# Minibinder against a 6-phosphogluconate dehydrogenase C-terminal domain

The target is the C-terminal domain-containing protein of 6-phosphogluconate dehydrogenase from Candidatus Curtissbacteria. The enzyme family is best known for its role in the pentose phosphate pathway. The binder is an 84-residue helical minibinder. Nothing here has been tested at the bench: the structures and the binding outcomes alike are computed predictions.

Target sequence: MVHNGIEYGVMQSIGEGFGVLEKSPYNLDLVKVAKLYQQGTLNSGFMMQRTIEALEKDPKLSQIEGFIEASGEGQWTVEEAKKQNVPVEIIEASLNFRARSRTDKKVSSSFTARLVAALRNVFGGHPVRHIR

Starting binder sequence: GAAELARRFRAFSFVDLMVIAFSARDLSDEAKRIAYRILYEQAARNPRLADLLGNYLRAVPFSDDPLYQELAREVAALRRRQRR

Predicted starting complex, target first:
Amino acid sequence: MVHNGIEYGVMQSIGEGFGVLEKSPYNLDLVKVAKLYQQGTLNSGFMMQRTIEALEKDPKLSQIEGFIEASGEGQWTVEEAKKQNVPVEIIEASLNFRARSRTDKKVSSSFTARLVAALRNVFGGHPVRHIR
Amino acid sequence: GAAELARRFRAFSFVDLMVIAFSARDLSDEAKRIAYRILYEQAARNPRLADLLGNYLRAVPFSDDPLYQELAREVAALRRRQRR
Repeated sequence: MVHNGIEYGVMQSIGEGFGVLEKSPYNLDLVKVAKLYQQGTLNSGFMMQRTIEALEKDPKLSQIEGFIEASGEGQWTVEEAKKQNVPVEIIEASLNFRARSRTDKKVSSSFTARLVAALRNVFGGHPVRHIR
Repeated sequence: GAAELARRFRAFSFVDLMVIAFSARDLSDEAKRIAYRILYEQAARNPRLADLLGNYLRAVPFSDDPLYQELAREVAALRRRQRR
């Protein structure tokens, strides 16, 4: 099976979108937002269900650090795409964001990074770092 | 005022307005009435939007809010008429 890297862009987009929603002047209940998106909207599906699960455990994602470990599969996808002259902008930007999450506290503390870390945990069982 | 809030709410997509209407923690009753009216009006003109709204209102935990309950009843009735 060829890993296509779609999941990296999907997780990143969800993370960024909810990061924007978290700062909304409407003081949104993000669990309710995720459940709404799951009910027949463009954003519905497997990863939105995992988003609901992550936010139900910790609605503010206050117990985890947005430190996102490398797994190698996404980098392989980017390398293969470049050999084939396939543009991969969103996938590559997502991987670079994950790399920055490991070295930049502004990134690792962001809601975006915390949600991506949480999604990797509930989706693939990847560990999260807990904030003390 | 009410006119300005209605203008602002009409500028959102249907789904974005649903997010505000059902997920904002401190939305006033006046703001809810305005948002719910706009959602209903758009659903009345588009059966796909009525189904989206109606499925959400049935699937998500019921609210004790009388405005929410009234909207749920109105949308259910609307969907029945649209199926004719």

The site on the target has two parts. One is a helical stretch, K32, V33, K35, L36 and Y37, which mixes greasy side chains with two lysines. The other is a pair of loops: Y26, N27, L28 and D29 on one side, Q39, G40 and T41 on the other.

In the starting model, binder helix 2 covers the greasy part. V15 sits against target Y37 and T41, M18 and F22 against L36, I20 against Y26, and V19 against L28, V33, L36 and Y37. At the end of that helix, the backbone of S23 hydrogen-bonds to the backbone of target D29. In the loop that follows, A24 touches Y26, while R25 pairs its backbone with that of N27 and forms a salt bridge with D29. Helix 4 reaches the other loop, with L52 on G40 and Y56 on L36 and Q39. F9, in helix 1, also touches Y26.

Each mutant below is built on the incumbent, meaning the best design so far, and is compared with it.

## 1. L49→N

L49 is in binder helix 4 and has no steady contact with the target. The mutation swaps a greasy side chain for a polar one of similar size.

L49→N appears inconsequential for binding, by prediction, and the starting design remains the incumbent. N49 finds no target contact either. L52, on the same helix, loses its contact with target G40, apparently at little cost. A position that faces away from the target would be expected to matter little to the interface.

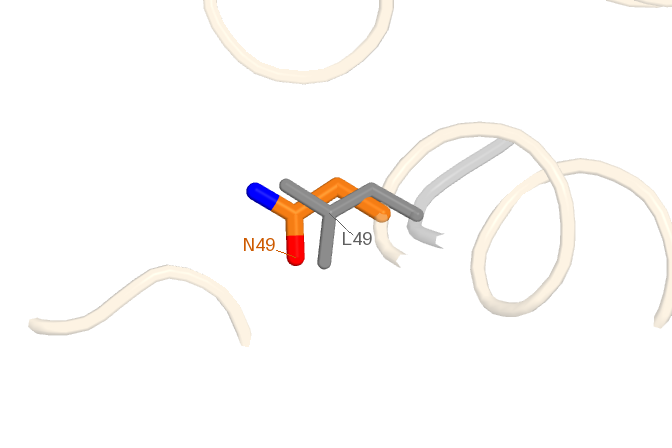
Close-up of L49→N, with the old side chain in gray and the new one in orange; target residues would be blue, but none is close enough to be drawn. In every panel, a dashed line is a polar contact in that particular model; the discussion ignores those that don't recur across predictions.

## 2. F12→L / S23→A / L49→N / N55→R

L49→N returns with three other mutations. F12, in a loop, makes only slight contact with target Y26. S23, at the end of helix 2, contributes its backbone hydrogen bond to D29. N55, in helix 4, touches nothing on the target.

The F12→L/S23→A/L49→N/N55→R variant is likely to bind the target more avidly than the incumbent, and it takes over that role. A23 keeps the backbone bond to D29 and now rests on target K32. The side chain of R55 hydrogen-bonds to the backbone of Q39. L27 gains contact with Y26, and L52 moves from G40 to Q39 and T41, while F9 lets go of Y26. The new contacts at A23 and R55 may both help, but the four mutations came together and the gain can't be assigned to any one of them. L49→N alone had changed little.

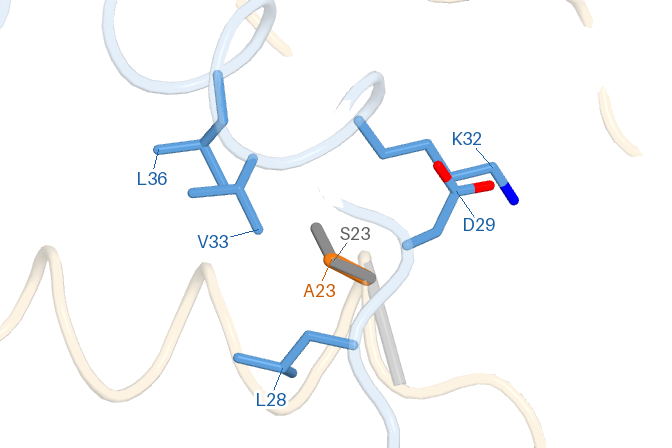
Close-up of S23→A, with target residues L28, D29, K32, V33 and L36.

## 3. R25→P / D26→E / E30→R / A35→L

R25 carries the backbone pairing with target N27 and lies against N27 and D29. Its loop neighbor D26 makes slight contact with Y26 and N27. E30 and A35, both in helix 3, touch nothing.

The affinity conferred by R25→P/D26→E/E30→R/A35→L is predicted to trail that of the incumbent, which stays. P25 loses the backbone hydrogen bond and keeps only faint contact with Y26 and N27. E26, R30 and L35 have no steady contact. The likeliest reason is the loss of arginine's positive charge and reach beside the acidic D29, though the other three mutations can't be cleared.

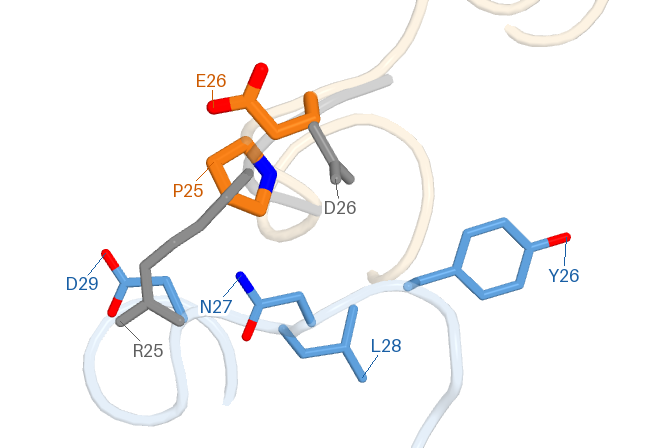
Close-up of R25→P and D26→E, with target residues Y26, N27, L28 and D29.

## 4. V19→I / I20→W

These neighbors are in the middle of helix 2. V19 touches target L28, V33, L36 and Y37, and I20 touches Y26.

Binding-wise, the V19→I/I20→W variant is predicted to be badly impaired, and the incumbent stays. I19 keeps L28, V33 and Y37 but loses L36. W20 still reaches Y26. Nearby, V15 loses T41, and both A24 and L27 lose Y26. Both new side chains are larger than the old ones, so crowding is a plausible cause, but the pair doesn't show which one is to blame.

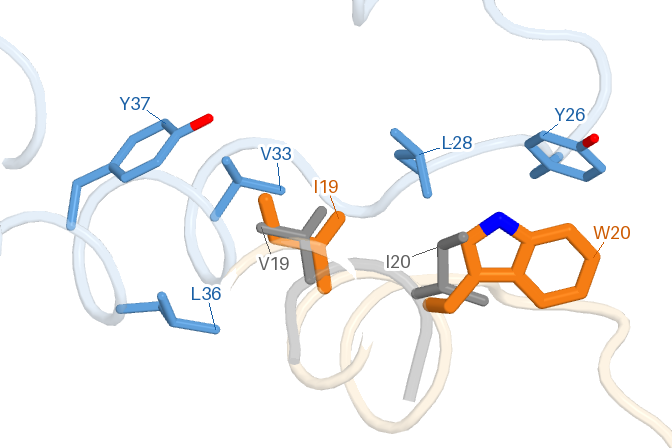
Close-up of V19→I and I20→W, with target residues Y26, L28, V33, L36 and Y37.

## 5. V19→Y

V19 is mutated alone this time. It still starts from contacts with target L28, V33, L36 and Y37.

Status of V19→Y: predicted affinity diminished versus the incumbent, which stays. Y19 holds on to L28 and V33 and picks up L21, but it gives up L36 and Y37, and V15 loses T41. A large aromatic ring seems too big for a spot that a compact valine fills well.

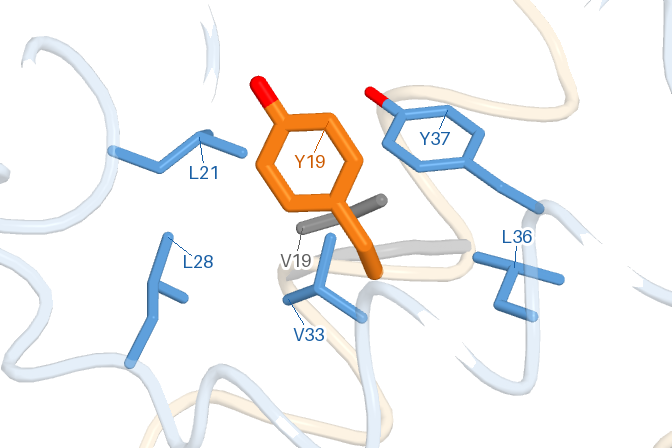
Close-up of V19→Y, with target residues L21, L28, V33, L36 and Y37.

## 6. R55→S

R55 is one of the incumbent's newer residues, and its side chain hydrogen-bonds to the backbone of target Q39. Serine is far shorter and uncharged.

R55→S appears inconsequential for binding, by prediction, and the incumbent stays. S55 touches nothing. L27 loses Y26, but F9 regains it, and L52 swaps Q39 and T41 for G40. The hydrogen bond from R55 therefore looks dispensable in this background, perhaps because contacts elsewhere make up for it.

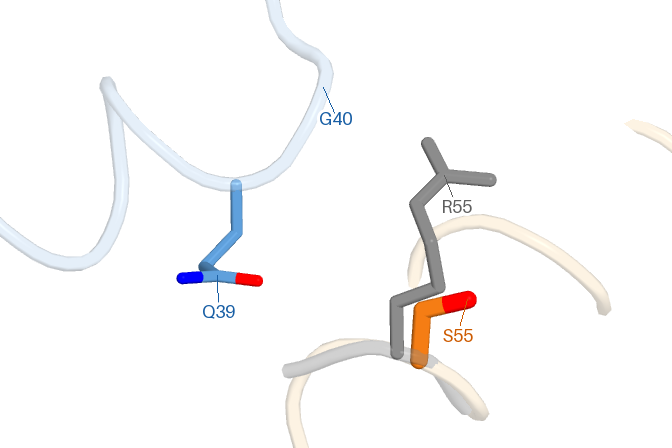
Close-up of R55→S, with target residues Q39 and G40.

## 7. A24→E

A24 is in the loop after helix 2, its small side chain against target Y26. Glutamate adds both length and a negative charge.

The A24→E variant is likely to bind the target less avidly than the incumbent, which stays. On paper the contacts improve: E24 touches Y26 and N27, its side chain hydrogen-bonds to the backbone of N27, and R25 gains a hydrogen bond to N27. Only L27's contact with Y26 is lost. The contacts don't explain this result.

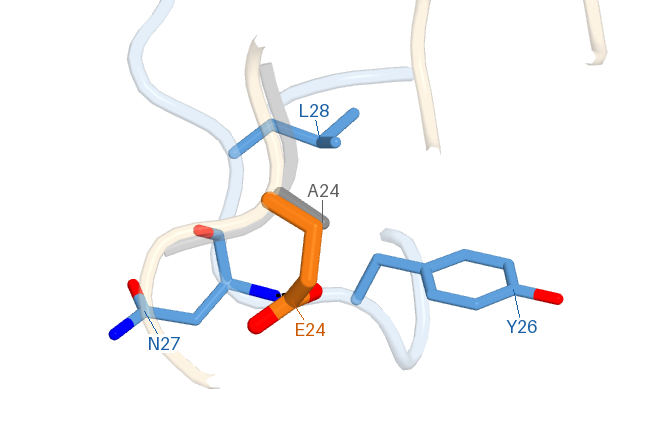
Close-up of A24→E, with target residues Y26, N27 and L28.

## 8. F22→L

F22 is near the end of helix 2. In the incumbent it makes only slight contact with target K32 and L36.

The affinity conferred by F22→L is predicted to exceed that of the incumbent, and the mutant replaces it. L22 itself does little, with a light touch on K32. The gains are in helix 4, where R55 now lies against Q39 and Y56 against K35. A smaller greasy side chain may let the surrounding contacts settle more closely.

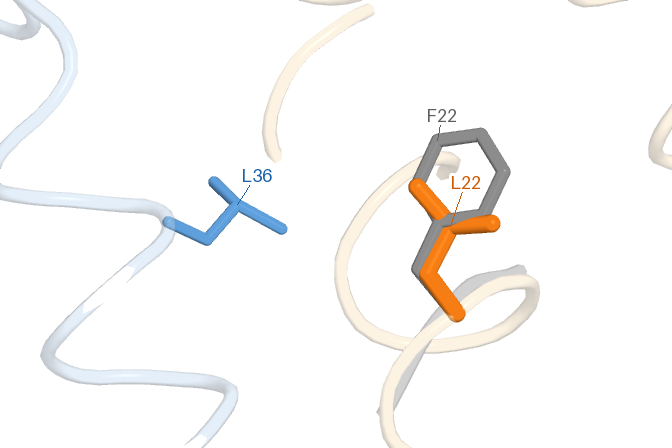
Close-up of F22→L, with target residue L36.

## 9. R25→V / Y56→Q

R25 makes the salt bridge with target D29, pairs backbones with N27 and touches both residues. Y56, in helix 4, lies against K35, L36 and Q39.

Binding-wise, the R25→V/Y56→Q variant is predicted to be badly impaired, and the incumbent stays. V25 keeps the backbone pairing and some contact with D29, but the salt bridge is gone. The side chain of Q56 hydrogen-bonds to the backbones of L36 and Q39, yet it touches only L36 closely. M18 loses L36, and V19 loses L28 and L36. New contacts from F9 to Y26, L22 to L36 and D26 to N27 don't appear to compensate. Losing a charge partner and an aromatic ring together is a reasonable explanation, with the shares unknown.

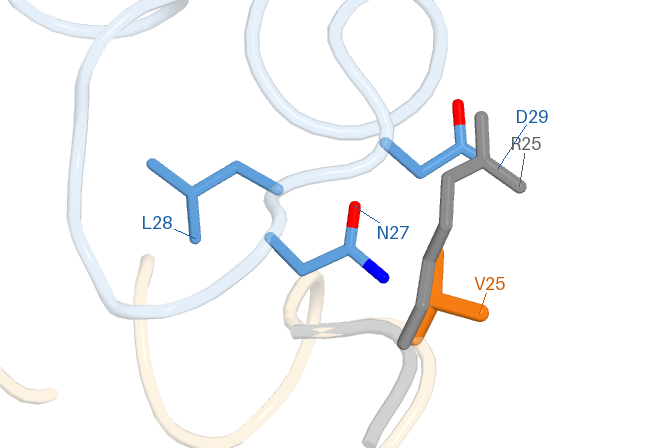
Close-up of R25→V, with target residues N27, L28 and D29.

## 10. I20→V / L52→V

Both mutations trim a greasy side chain. I20 touches target Y26, and L52 touches Q39 and T41.

Status of I20→V/L52→V: predicted affinity retained from the incumbent, which stays. V20 keeps Y26, while V52 makes only faint contact with Q39, G40 and T41. Both positions stay greasy, which may be why the trimming is tolerated.

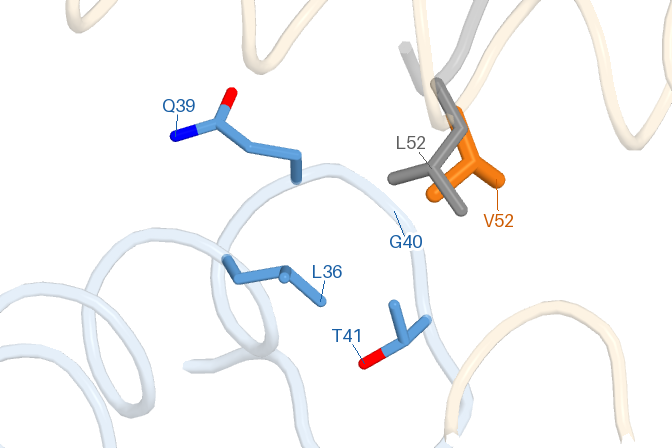
Close-up of L52→V, with target residues L36, Q39, G40 and T41.

## 11. A23→P

A23 pairs its backbone with that of target D29 at the end of helix 2. Proline is bulkier and much more rigid.

A23→P appears detrimental to binding, by prediction, and the incumbent stays. The backbone bond survives, and P23 touches K32 and V33. R25 gains hydrogen bonds to the backbones of Y26 and L28, and D26 gains contact with N27. Against that, V19 loses L28, A24 loses Y26 and Y56 loses K35. Proline's bulk and stiffness may disturb the neighboring contacts.

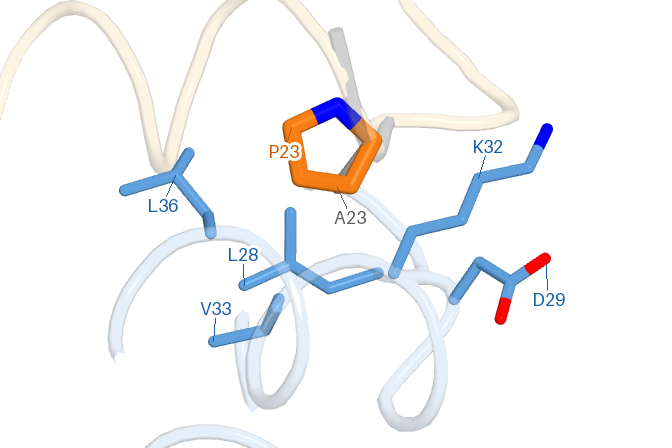
Close-up of A23→P, with target residues L28, D29, K32, V33 and L36.

## 12. I20→V / A23→N

I20→V appears again, now beside a polar replacement for A23. The old residues touch target Y26 and hydrogen-bond to the backbone of D29, respectively.

The I20→V/A23→N variant is likely to bind the target far less avidly than the incumbent, which stays. V20 still meets Y26. N23 keeps the backbone bond and touches K32 and V33, R25 gains a hydrogen bond to the backbone of L28, and V60 reaches K32. R55 loses its contact with Q39. Since I20→V was tolerated alongside L52→V, suspicion falls on N23, whose polar side chain is a poor match for greasy V33.

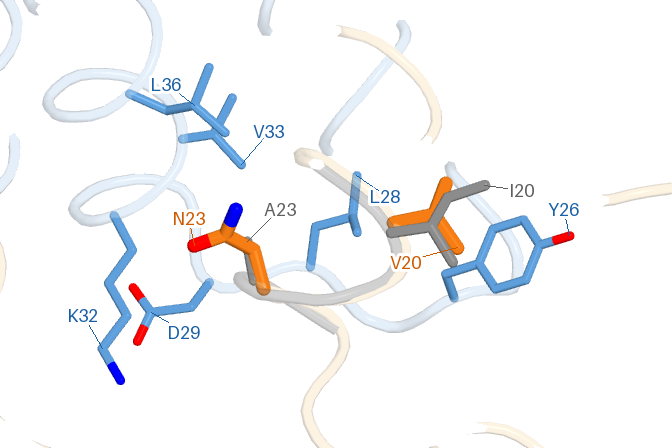
Close-up of A23→N and I20→V, with target residues Y26, L28, D29, K32, V33 and L36.

## 13. R25→N / R55→Q

Both mutations replace an arginine with a shorter, uncharged side chain. R25 has its salt bridge with target D29, and R55 its hydrogen bond to the backbone of Q39.

The affinity conferred by R25→N/R55→Q is predicted to trail that of the incumbent by a wide margin, and the incumbent stays. N25 keeps the backbone pairing with N27 and adds a side-chain hydrogen bond to the N27 backbone, but it has no charge to offer D29. Q55 makes only faint contact with Q39, and A23 gains K32. The lost salt bridge is the likelier cause, since R55→S cost little in an earlier background.

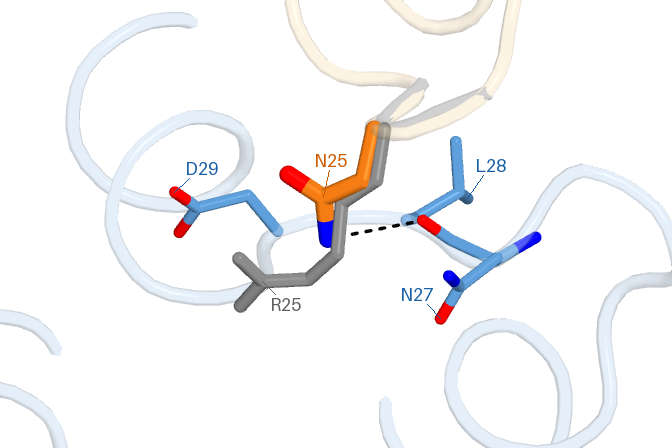
Close-up of R25→N, with target residues N27, L28 and D29.

## 14. I20→K / D26→G

I20 supplies greasy contact to target Y26, and D26 hydrogen-bonds to N27. The mutations put a charge at the first position and remove the side chain at the second.

Binding-wise, the I20→K/D26→G variant is predicted to be severely impaired, and the incumbent stays. The binder settles in a shifted placement, and neither K20 nor G26 has a steady contact. V19 loses Y37, A24 loses Y26 and R55 loses Q39. A charged lysine is an unlikely substitute for a greasy side chain beside Y26, though losing D26 may matter as well.

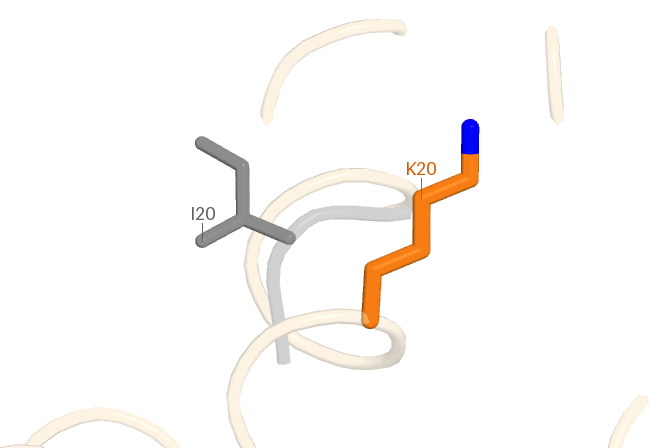
Close-up of I20→K, with the old binder laid onto the new pose; no target residue is close enough to be drawn.

## 15. R55→I / V60→D

R55 hydrogen-bonds to the backbone of target Q39 and lies against that residue. V60, in the loop after helix 4, touches K35.

Status of R55→I/V60→D: predicted affinity greatly diminished versus the incumbent, which stays. I55 has only faint contact with Q39, and D60 only faint contact with K32. L52 loses Q39 and T41, and Y56 loses K35. An acid near lysines might be expected to help, so charge alone doesn't account for the drop. The wider loss of helix 4 contacts fits better.

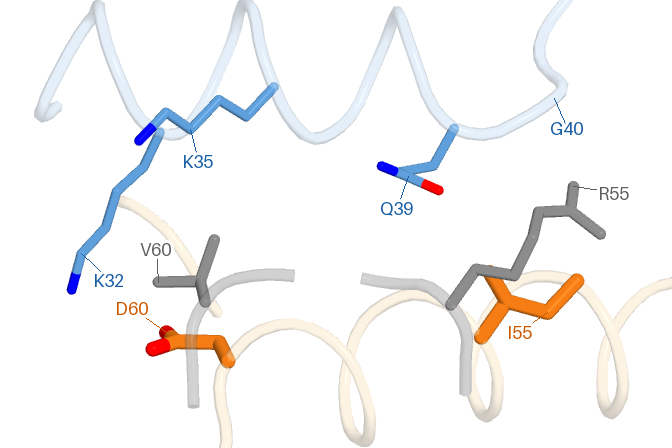
Close-up of R55→I and V60→D, with target residues K32, K35, Q39 and G40.

## 16. A24→V / Y56→W

A24 touches target Y26, and Y56 touches K35, L36 and Q39. Both mutations add bulk.

A24→V/Y56→W appears strongly detrimental to binding, by prediction, and the incumbent stays. V24 keeps Y26. W56 touches L36, Y37 and T41, and its side chain hydrogen-bonds to the backbones of L36 and Q39. L52, A59 and V60 gain G40, Q39 and K32 in turn. Helix 2 pays for it: V15 loses Y37, M18 loses L36 and V19 loses L28. The larger tryptophan may be crowding out those contacts, but A24→V can't be excluded.

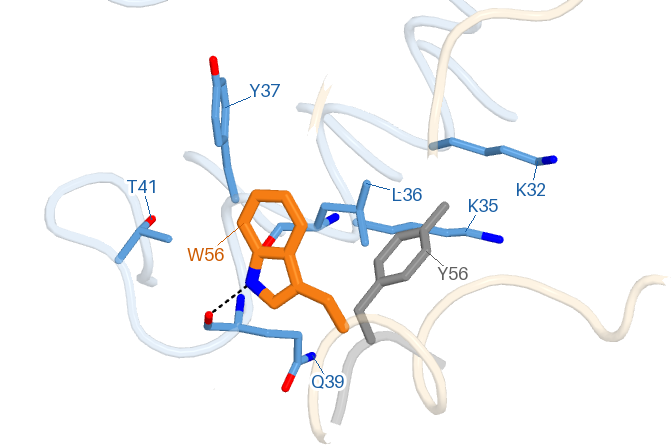
Close-up of Y56→W, with target residues K32, K35, L36, Y37, Q39 and T41.

## 17. A23→E

A23 is changed alone again, this time to an acid. Its backbone bond to target D29 is the contact at stake.

The A23→E variant is likely to bind the target far less avidly than the incumbent, which stays. The backbone bond holds, and E23 touches K32 and V33, but its negative charge now sits close to that of D29. R25 gains a backbone pairing with Y26 and V60 gains K32, while R55 loses Q39. Repulsion between the two acids is the probable reason.

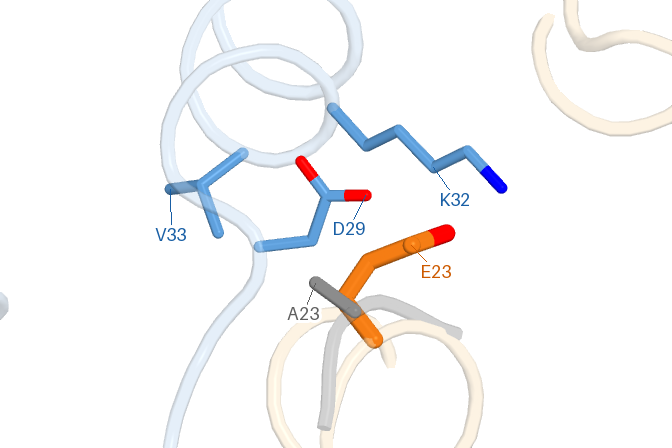
Close-up of A23→E, with target residues D29, K32 and V33.

## 18. K32→R / F62→E

Both numbers here are binder residues. Binder K32 is in helix 3 and F62 is in the loop after helix 4, and neither has a steady contact with the target.

The affinity conferred by K32→R/F62→E is predicted to exceed that of the incumbent, and the mutant replaces it. R32 still touches nothing. E62 forms a salt bridge with target K32, and an acid meeting a lysine is a natural reason for the gain, although the two mutations weren't separated.

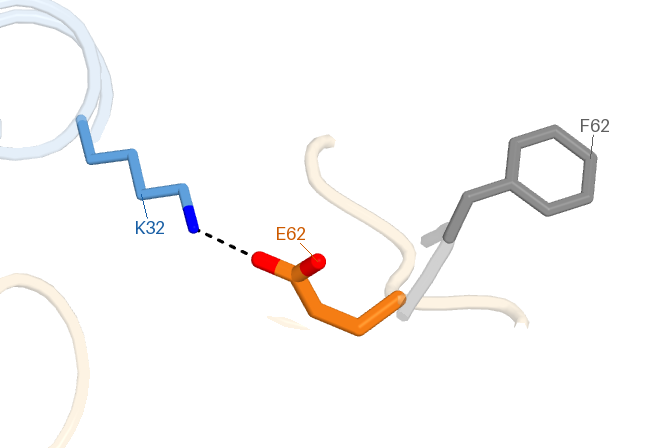
Close-up of F62→E, with target residue K32.

## The final design

The last mutant is the overall best, and it is predicted to bind far better than the starting design. It carries F12→L, F22→L, S23→A, K32→R, L49→N, N55→R and F62→E.

Final binder sequence: GAAELARRFRALSFVDLMVIALAARDLSDEARRIAYRILYEQAARNPRNADLLGRYLRAVPESDDPLYQELAREVAALRRRQRR

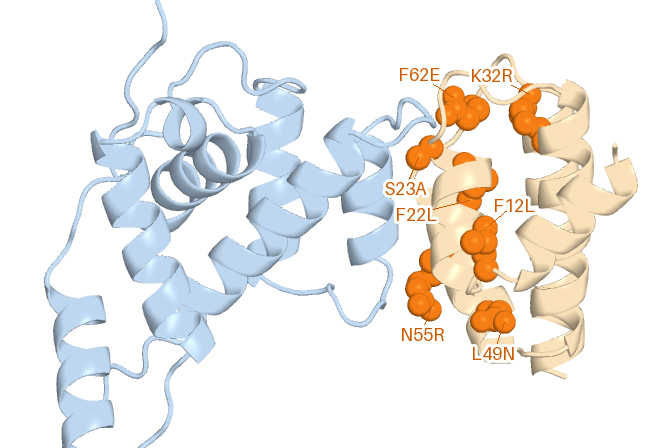
The whole final complex, with the target in pale blue, the binder in pale orange, and the side chains that differ from the start as orange spheres.

## What this target wants from a binder

The predictions favor a compact, greasy helix 2 over target L28, V33, L36 and Y37. V19 is its center, and both larger replacements tried there, isoleucine (paired with I20→W) and tyrosine, scored worse. Position 20 should stay greasy to meet Y26. Valine is tolerated in one pairing, while tryptophan and lysine appear only in losing pairs.

Where the helix ends beside D29, position 23 favors something small. Alanine is in the best design, and proline, asparagine and glutamate all do worse, the acid notably so. Alanine also looks best at position 24, though the reason is unclear.

R25 answers the charge of D29, and every mutant that lacks it is predicted to be weaker, always with other mutations present. D26 is less certain, having changed only in such groups.

On helix 4, Y56 bridges K35, L36 and Q39, and both its replacements sit in losing pairs. L52 needs only a modest greasy side chain. R55 is useful but not clearly essential, since serine cost little. Near target K32, an acid at position 62 looks favorable, but the same idea at position 60 came with a large loss.

Above all, the predictions advise against adding bulk to helix 2, placing acids near D29, and giving up the arginine that pairs with it.